# Side-chain swaps in a minibinder against an F-box protein

The target is an F-box domain-containing protein from Clupeocephala, a group of bony fishes, and the sequence used here may be just one domain of it. Its binding site is largely helical, with aromatic and aliphatic side chains lying among polar and charged ones.

Target sequence: MASLLGDQVFEISGQGPAPTKDFFQLIVTTTEVIWRFWKISLRSEFKGSAPGENKMTHDDFLQDVRMQHQVCLVFGQQILQYTQALCQGNYDYLERLPNDLLLQILSFLELKDVAQLAQTSKMFHKLCSSPEFWEQTVRGHCEELTPDIEALANAMGWRKIFFAFFNTKEQQ

The binder is a 69-residue miniprotein with two helices.

Starting sequence: SYRLMIRADKSDISILRLIVRILSRRLNAGGLSRRDARRDREIIDILRRTIAEWQAELREVQRALRASQ

Backbone model:
Amino acid sequence: MASLLGDQVFEISGQGPAPTKDFFQLIVTTTEVIWRFWKISLRSEFKGSAPGENKMTHDDFLQDVRMQHQVCLVFGQQILQYTQALCQGNYDYLERLPNDLLLQILSFLELKDVAQLAQTSKMFHKLCSSPEFWEQTVRGHCEELTPDIEALANAMGWRKIFFAFFNTKEQQ
Amino acid sequence: SYRLMIRADKSDISILRLIVRILSRRLNAGGLSRRDARRDREIIDILRRTIAEWQAELREVQRALRASQ
Repeated sequence: MASLLGDQVFEISGQGPAPTKDFFQLIVTTTEVIWRFWKISLRSEFKGSAPGENKMTHDDFLQDVRMQHQVCLVFGQQILQYTQALCQGNYDYLERLPNDLLLQILSFLELKDVAQLAQTSKMFHKLCSSPEFWEQTVRGHCEELTPDIEALANAMGWRKIFFAFFNTKEQQ
Repeated sequence: SYRLMIRADKSDISILRLIVRILSRRLNAGGLSRRDARRDREIIDILRRTIAEWQAELREVQRALRASQ
């Protein structure tokens, strides 16, 4: 338990709606959603009580309609949607896009523009290093590949084949 | 940690805007086939809607964070 907040991805706190105006905290870690609440209107004999706390896995949160409703009531629809995306593993907006779409976009760009994107985005850096990207790049430079070149590319890697046989930097 | 995610999200929006700018210049320059021009327009439309949705979401996240301070 000592490392729970060490893996924290997102945290927000705030006062809930009137009339109670209880205080709430939403914490998202790499594995869990943590919901804390402090009842401001407790009778004096209960003052000083520790906050209530609900911990759940990301999957449990996604199935817990009542908890999602509470998050929406306190923090609004956009915070709820952001939390749902985090629970689905989409820590980054670009990660929400399908890889096929991203690869298709890259196929429309000159390699100099692709290199620029790779320098500015970890997602595009990963995609530009993938065999899928280099395969489509080779196929885009050639209407038809011989079976020998395809076999060689599958054995050695599509990137190496591009630079060995198809690299004509200024001719695209 | 959440500040790093918001910064990364703003960077992602800027990256999509750069892609839209590149595709728009290619479309406006002419010389594309009818099919390629249609494809570029469709992708630009998808990206513009995505950017708008991400910007709206991010603005609400930032507003909620400021209100909670």

Every structure described here is computed, and every effect on binding is estimated from those models rather than measured. Each candidate is made from the reference, the best design so far, and compared with it. The starting design is the first reference.

## Candidate 1: W54Y/V61A

In the binder's second helix, Trp54 rests against target Tyr93, Leu94 and Leu97, while Val61 meets target Ile79 and Tyr82. What happens when both side chains become smaller?

Result: Predicted binding is reduced, and the reference stays. The candidate has no reliable placement on the target, so its contacts are unknown. Lost hydrophobic surface is a plausible cause, though neither swap can be singled out.

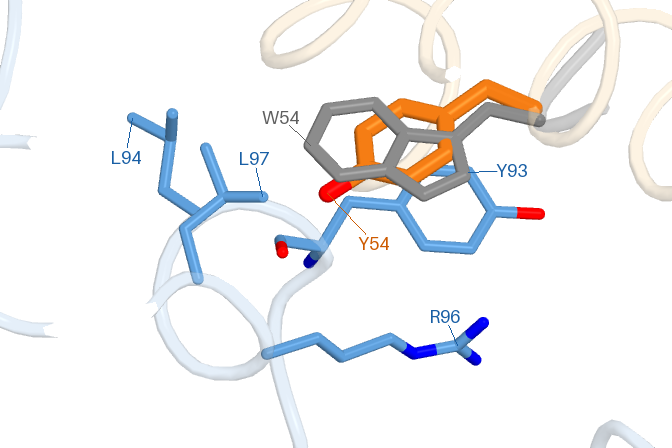
W54Y is laid onto the earlier design's pose, with the old side chain in gray, the new one in orange, and target Tyr93, Leu94, Arg96 and Leu97 in blue. Each close-up shows one of several predicted models, with close polar atoms joined by dashes; a bond that most other predictions lack is treated as absent in the text.

## Candidate 2: L4G/S11H

In the binder's first helix, Leu4 has no lasting contact with the target, and Ser11 only grazes target Thr120. How do glycine and histidine fare in their places?

Result: This candidate is predicted to bind much more tightly and becomes the reference. His11 forms a hydrogen bond to the backbone of target Thr120, while Gly4 makes no regular contact. The longer reach of histidine may account for the gain, but the swaps are not tested separately.

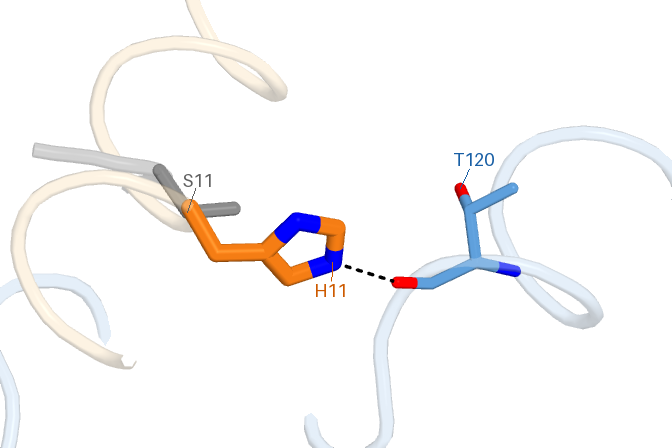
S11H is shown beside target Thr120.

## Candidate 3: I15R/S68A

Binder Ile15, in the first helix, sits against target Thr120, Ser121 and Phe124. Binder Ser68, near the end of the second, touches target Ile12. What follows from arginine at 15 and alanine at 68?

Result: The predicted effect is strongly negative, and both swaps are dropped. No dependable complex emerges. Arginine is the likelier cause, since it brings a long, charged side chain to a spot beside a phenylalanine ring, but S68A may contribute.

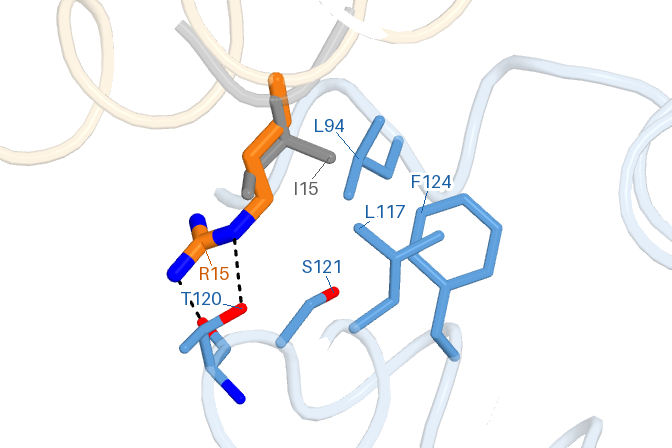
I15R is shown with target Leu94, Leu117, Thr120, Ser121 and Phe124.

## Candidate 4: M5I/R35E

Met5, early in the binder's first helix, contacts target Val9, Tyr82 and Leu86. Arg35, in its second helix, has no consistent partner on the target. What do a branched side chain at 5 and a reversed charge at 35 do?

Result: The candidate is predicted to bind more weakly and is set aside. The binder shifts, and Ile5 lies against target Thr30 and Tyr91. Binder Tyr2, Ala8 and Ile15 gain contacts, but binder Asp9 loses its hydrogen bond to target Tyr82, and binder Ile13 and Glu57 leave target Tyr93. These mixed changes do not clearly explain the decline.

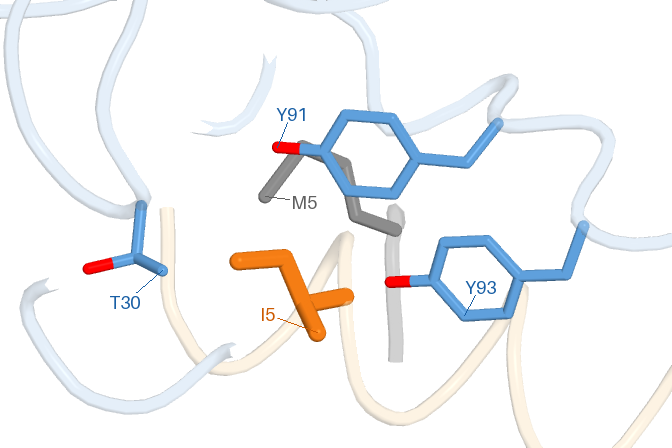
M5I is shown near target Thr30, Tyr91 and Tyr93, with the old binder laid onto the new pose.

## Candidate 5: L47W/S68Y

In the binder's second helix, Leu47 brushes target Ile105, and Ser68 lies against target Ile12. How does the design respond to large aromatic rings at both positions?

Result: The pair is predicted to be highly deleterious, so the reference stands. The binder's position becomes uncertain. One or both rings may be too bulky for the space available.

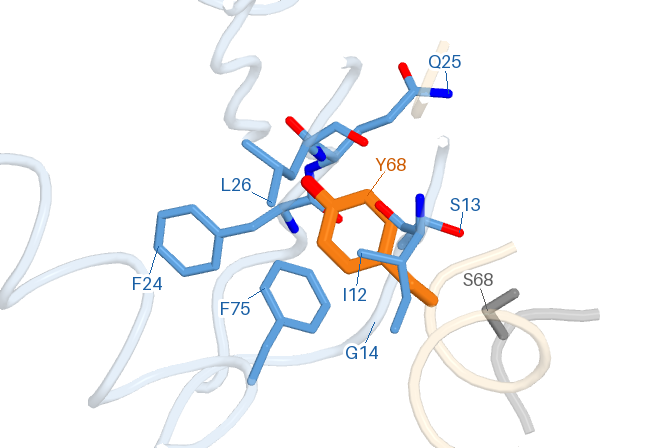
S68Y is laid onto the earlier design's pose, among target residues including Ile12, Ser13, Phe24 and Phe75.

## Candidate 6: W54V/S68L

Binder Trp54 lies against target Tyr93, Leu94 and Leu97, and its backbone hydrogen-bonds to that tyrosine. Binder Ser68 still meets target Ile12. What is the effect of valine at 54 and leucine at 68?

Result: Predicted binding is greatly reduced, and the swaps are discarded. The model yields no trustworthy arrangement. Valine probably cannot cover the surface that tryptophan's broad ring does, and it is less suited to a helix. This agrees with candidate 1, although each includes a second swap.

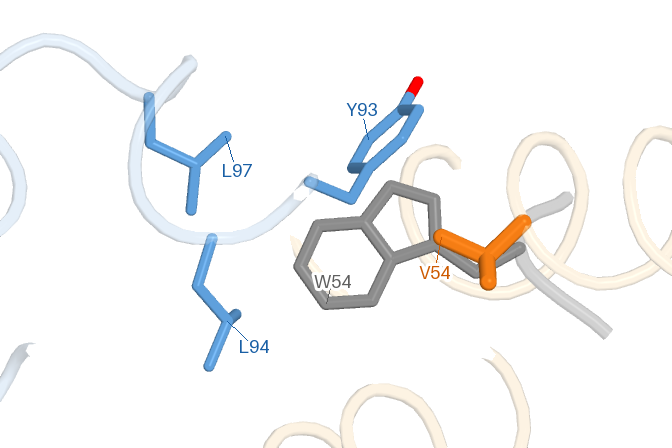
W54V is shown with target Tyr93, Leu94 and Leu97.

## Candidate 7: D9L

Asp9, in the binder's first helix, hydrogen-bonds to target Tyr82 and to the backbone of target Tyr93, a residue it also rests against. What happens when nonpolar leucine replaces it?

Result: Predicted binding is improved, and D9L joins L4G/S11H in the reference. Leu9 gives up the hydrogen bonds but stays against target Tyr93. The binder shifts, so that its Ser1 backbone bonds to target Tyr91 and its Ala8 meets target Tyr91 and Tyr93. Meanwhile, binder Met5 leaves target Tyr82 and Leu86, and binder Ile13 leaves target Tyr93. This aromatic patch probably suits leucine better than a carboxylate, which is costly to remove from water.

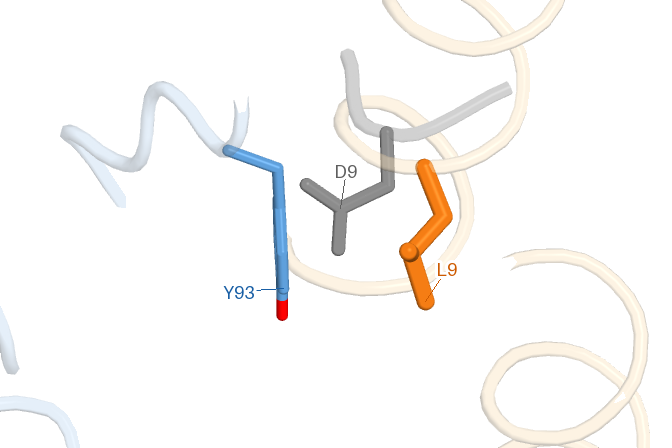
D9L is shown beside target Tyr93, with the old binder laid onto the new pose.

## Candidate 8: D12L/R26V

Binder Asp12 contacts target Tyr93 and Leu94 and hydrogen-bonds to the backbone of that tyrosine, close to the like charge of target Asp92. Farther along the first helix, binder Arg26 leans on target Phe108. What if both become hydrophobic?

Result: The candidate is predicted to bind far more weakly and is not kept. It cannot be placed with confidence. The hydrogen bond made by Asp12 may be worth more than relief from charge repulsion, though the loss of Arg26 could also matter.

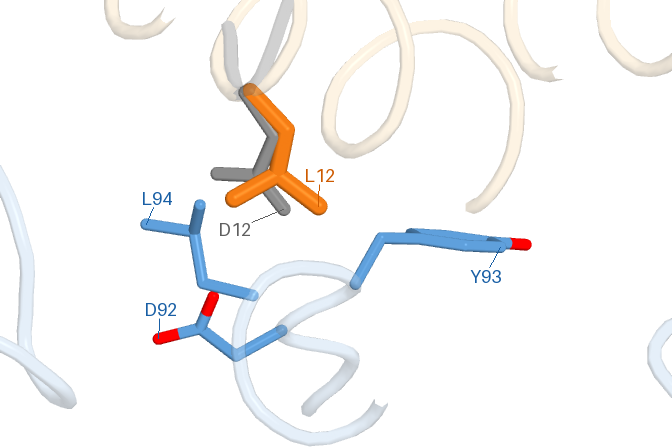
D12L is laid onto the earlier design's pose beside target Asp92, Tyr93 and Leu94.

## Candidate 9: A8G/H11K

In the binder's first helix, Ala8 touches target Tyr91 and Tyr93, while His11 rests on target Thr120 and bonds to its backbone. How do glycine and lysine compare?

Result: Predicted binding is essentially unchanged, and the reference remains. Gly8 only skims the tyrosines, and Lys11 keeps the hydrogen bond. Lysine seems able to stand in for histidine, and the alanine methyl group appears to add little.

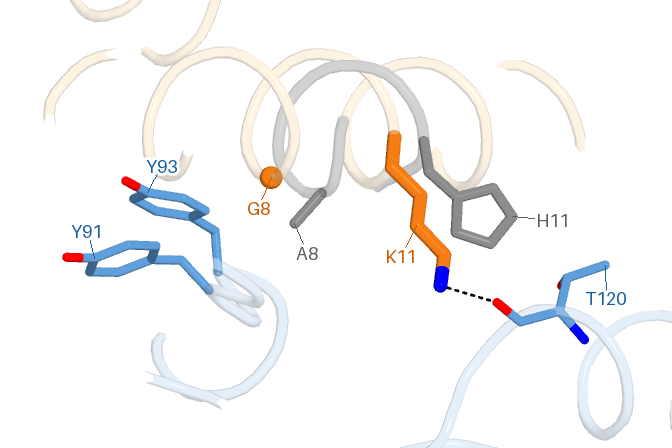
A8G/H11K is shown with target Tyr91, Tyr93 and Thr120.

## Candidate 10: D12F/T50W

Binder Asp12 bonds to the backbone of target Tyr93 and lies against that residue and Leu94. Thr50, in the binder's second helix, just reaches target Leu97. What do aromatic side chains do here?

Result: The predicted effect is sharply negative, and neither swap is retained. No convincing binding mode is found. Phenylalanine cannot make the aspartate's hydrogen bond, a loss shared with candidate 8, but crowding by either new ring is also possible.

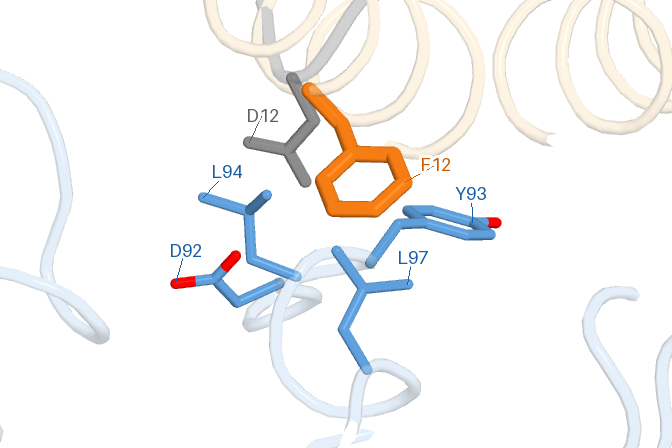
D12F is laid onto the earlier design's pose near target Asp92, Tyr93, Leu94 and Leu97.

## Candidate 11: L47V

In the current reference, Leu47 of the binder's second helix is seated against target Ile105. What does shortening it to valine do?

Result: The swap is predicted to be roughly neutral and is not carried forward. Val47 makes only faint contact with target Ile105. Elsewhere, binder Leu18 meets target Gln116 and Leu117, and binder His11 loses its packing against target Thr120. Close contact at 47 may matter little, or these changes may offset one another.

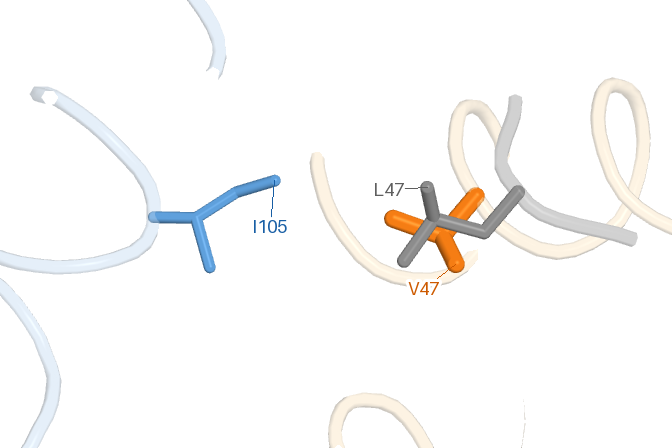
L47V is shown beside target Ile105.

## Candidate 12: I22M/R39A

Ile22, in the binder's first helix, contacts target Leu109 and Asp113. Arg39, in its second, lies against target Phe108. What comes of methionine at 22 and alanine at 39?

Result: The predicted effect is positive, and both swaps enter the reference. Met22 keeps the old contacts and extends to target Gln116 and Leu117, while Ala39 still meets target Phe108. Binder Leu18 also reaches target Gln116 and Leu117, and binder Arg26 bonds to the backbone of target Phe108, although binder His11 loses its packing against target Thr120. Long, flexible methionine may fill this surface better, but removing the arginine could help too.

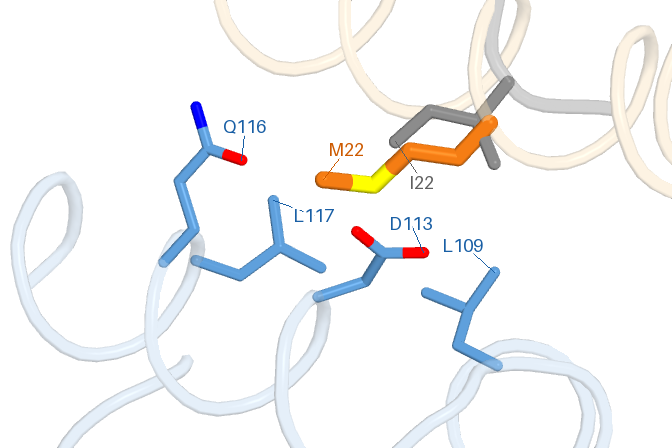
I22M is shown with target Leu109, Asp113, Gln116 and Leu117.

## Candidate 13: A8G/H11K

Binder Ala8 still sits against target Tyr91 and Tyr93, and binder His11 bonds to the backbone of target Thr120. How does this pair of swaps behave with I22M/R39A in place?

Result: The pair is again predicted to be about neutral, so the reference holds. Gly8 and Lys11 touch their partners only lightly, and this time the hydrogen bond is absent. Binder Tyr2 and Met5 gain contacts with target Thr30 and Val9, respectively. These may compensate, or the bond may matter less than candidate 2 suggests.

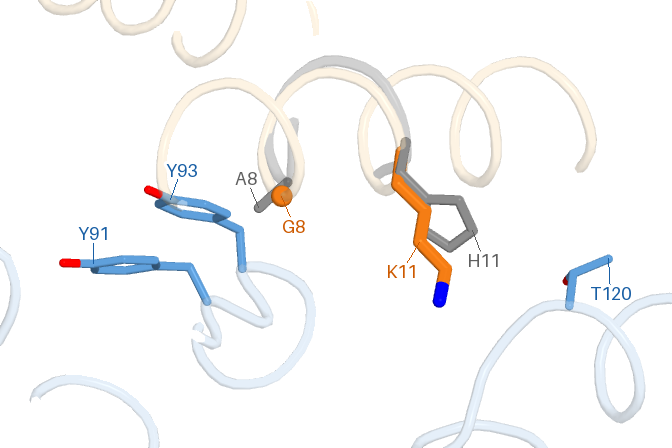
A8G/H11K appears beside target Tyr91, Tyr93 and Thr120.

## Candidate 14: H11K/D40L

Binder His11 bonds to the backbone of target Thr120, and Asp40, in the binder's second helix, grazes target Phe108. What happens with lysine at 11 and leucine at 40?

Result: Predicted binding is about the same, and the reference is retained. Lys11 makes the hydrogen bond, and Leu40 settles against target Phe108. However, binder Leu23 moves from that ring to target Ile105 and Leu109, and binder Arg26 loses its bond to the target backbone. The candidate seems to trade contacts without a net gain.

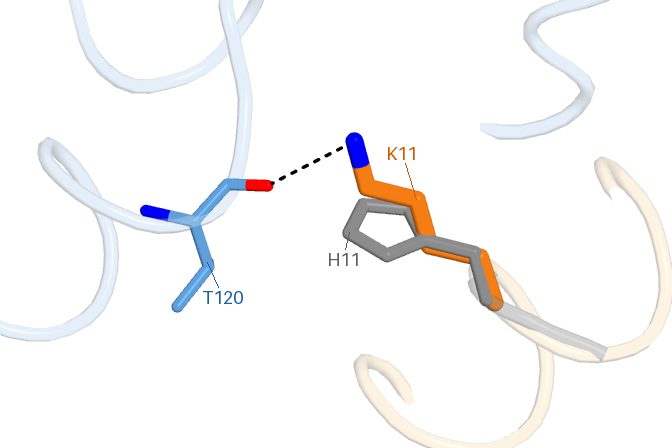
H11K is shown beside target Thr120.

## Candidate 15: A39L/I46V

In the binder's second helix, Ala39 contacts target Phe108, and Ile46 lightly touches target Leu101. What follows from enlarging the first and trimming the second?

Result: The predicted effect is close to neutral, and neither swap is adopted. Leu39 and Val46 make the same contacts as their predecessors, which suggests that these positions tolerate some variation in size.

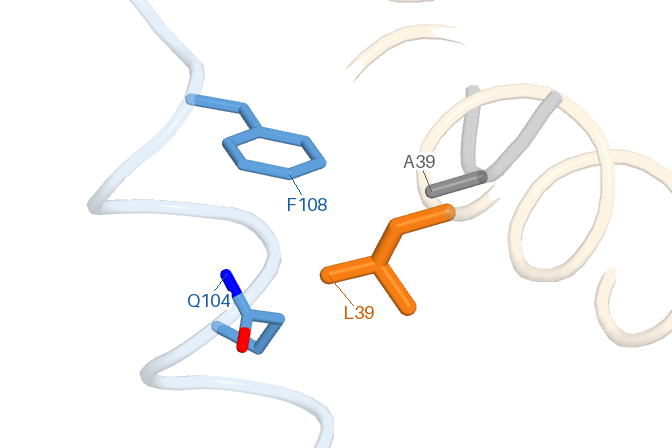
A39L is shown with target Gln104 and Phe108.

## The best design

Candidate 12 is the best overall. It carries L4G/D9L/S11H/I22M/R39A, has a confidently modelled interface, and is predicted to bind much more tightly than the starting design.

Final sequence: SYRGMIRALKHDISILRLIVRMLSRRLNAGGLSRRDARADREIIDILRRTIAEWQAELREVQRALRASQ

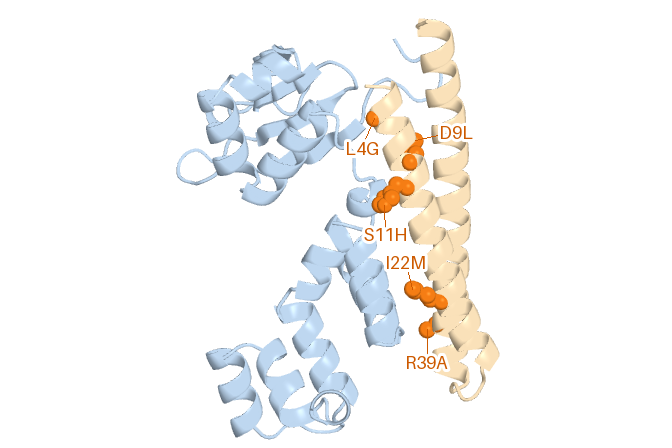
The whole final complex shows the target in pale blue and the binder in pale orange, with side chains that differ from the start as orange spheres.

## What this target wants from a binder

The predictions favor a mostly hydrophobic face spread over both helices. At one end, binder Leu9 and the large aromatic Trp54 cover the area around target Tyr93. In the middle, aliphatic binder Ile15 and Ile19 meet target Phe124. Farther along, flexible binder Met22 reaches from target Leu109 to Leu117, while binder Leu23 and Ile43 contact target Phe108. Among the retained swaps, only D9L is tested alone, and positions 19, 23 and 43 are never varied.

The favored designs also have polar side chains that bond to the target backbone: Asp12, Arg26, and His11, for which lysine does about as well. Binder positions 8, 39, 40, 46 and 47 accept modest changes with little predicted effect.

The predictions argue against arginine at binder position 15, hydrophobic replacements for Asp12, smaller side chains at 54, and bulky rings at 47, 50 or 68. Each of these cautions rests on paired swaps, so the partner swap may share the responsibility.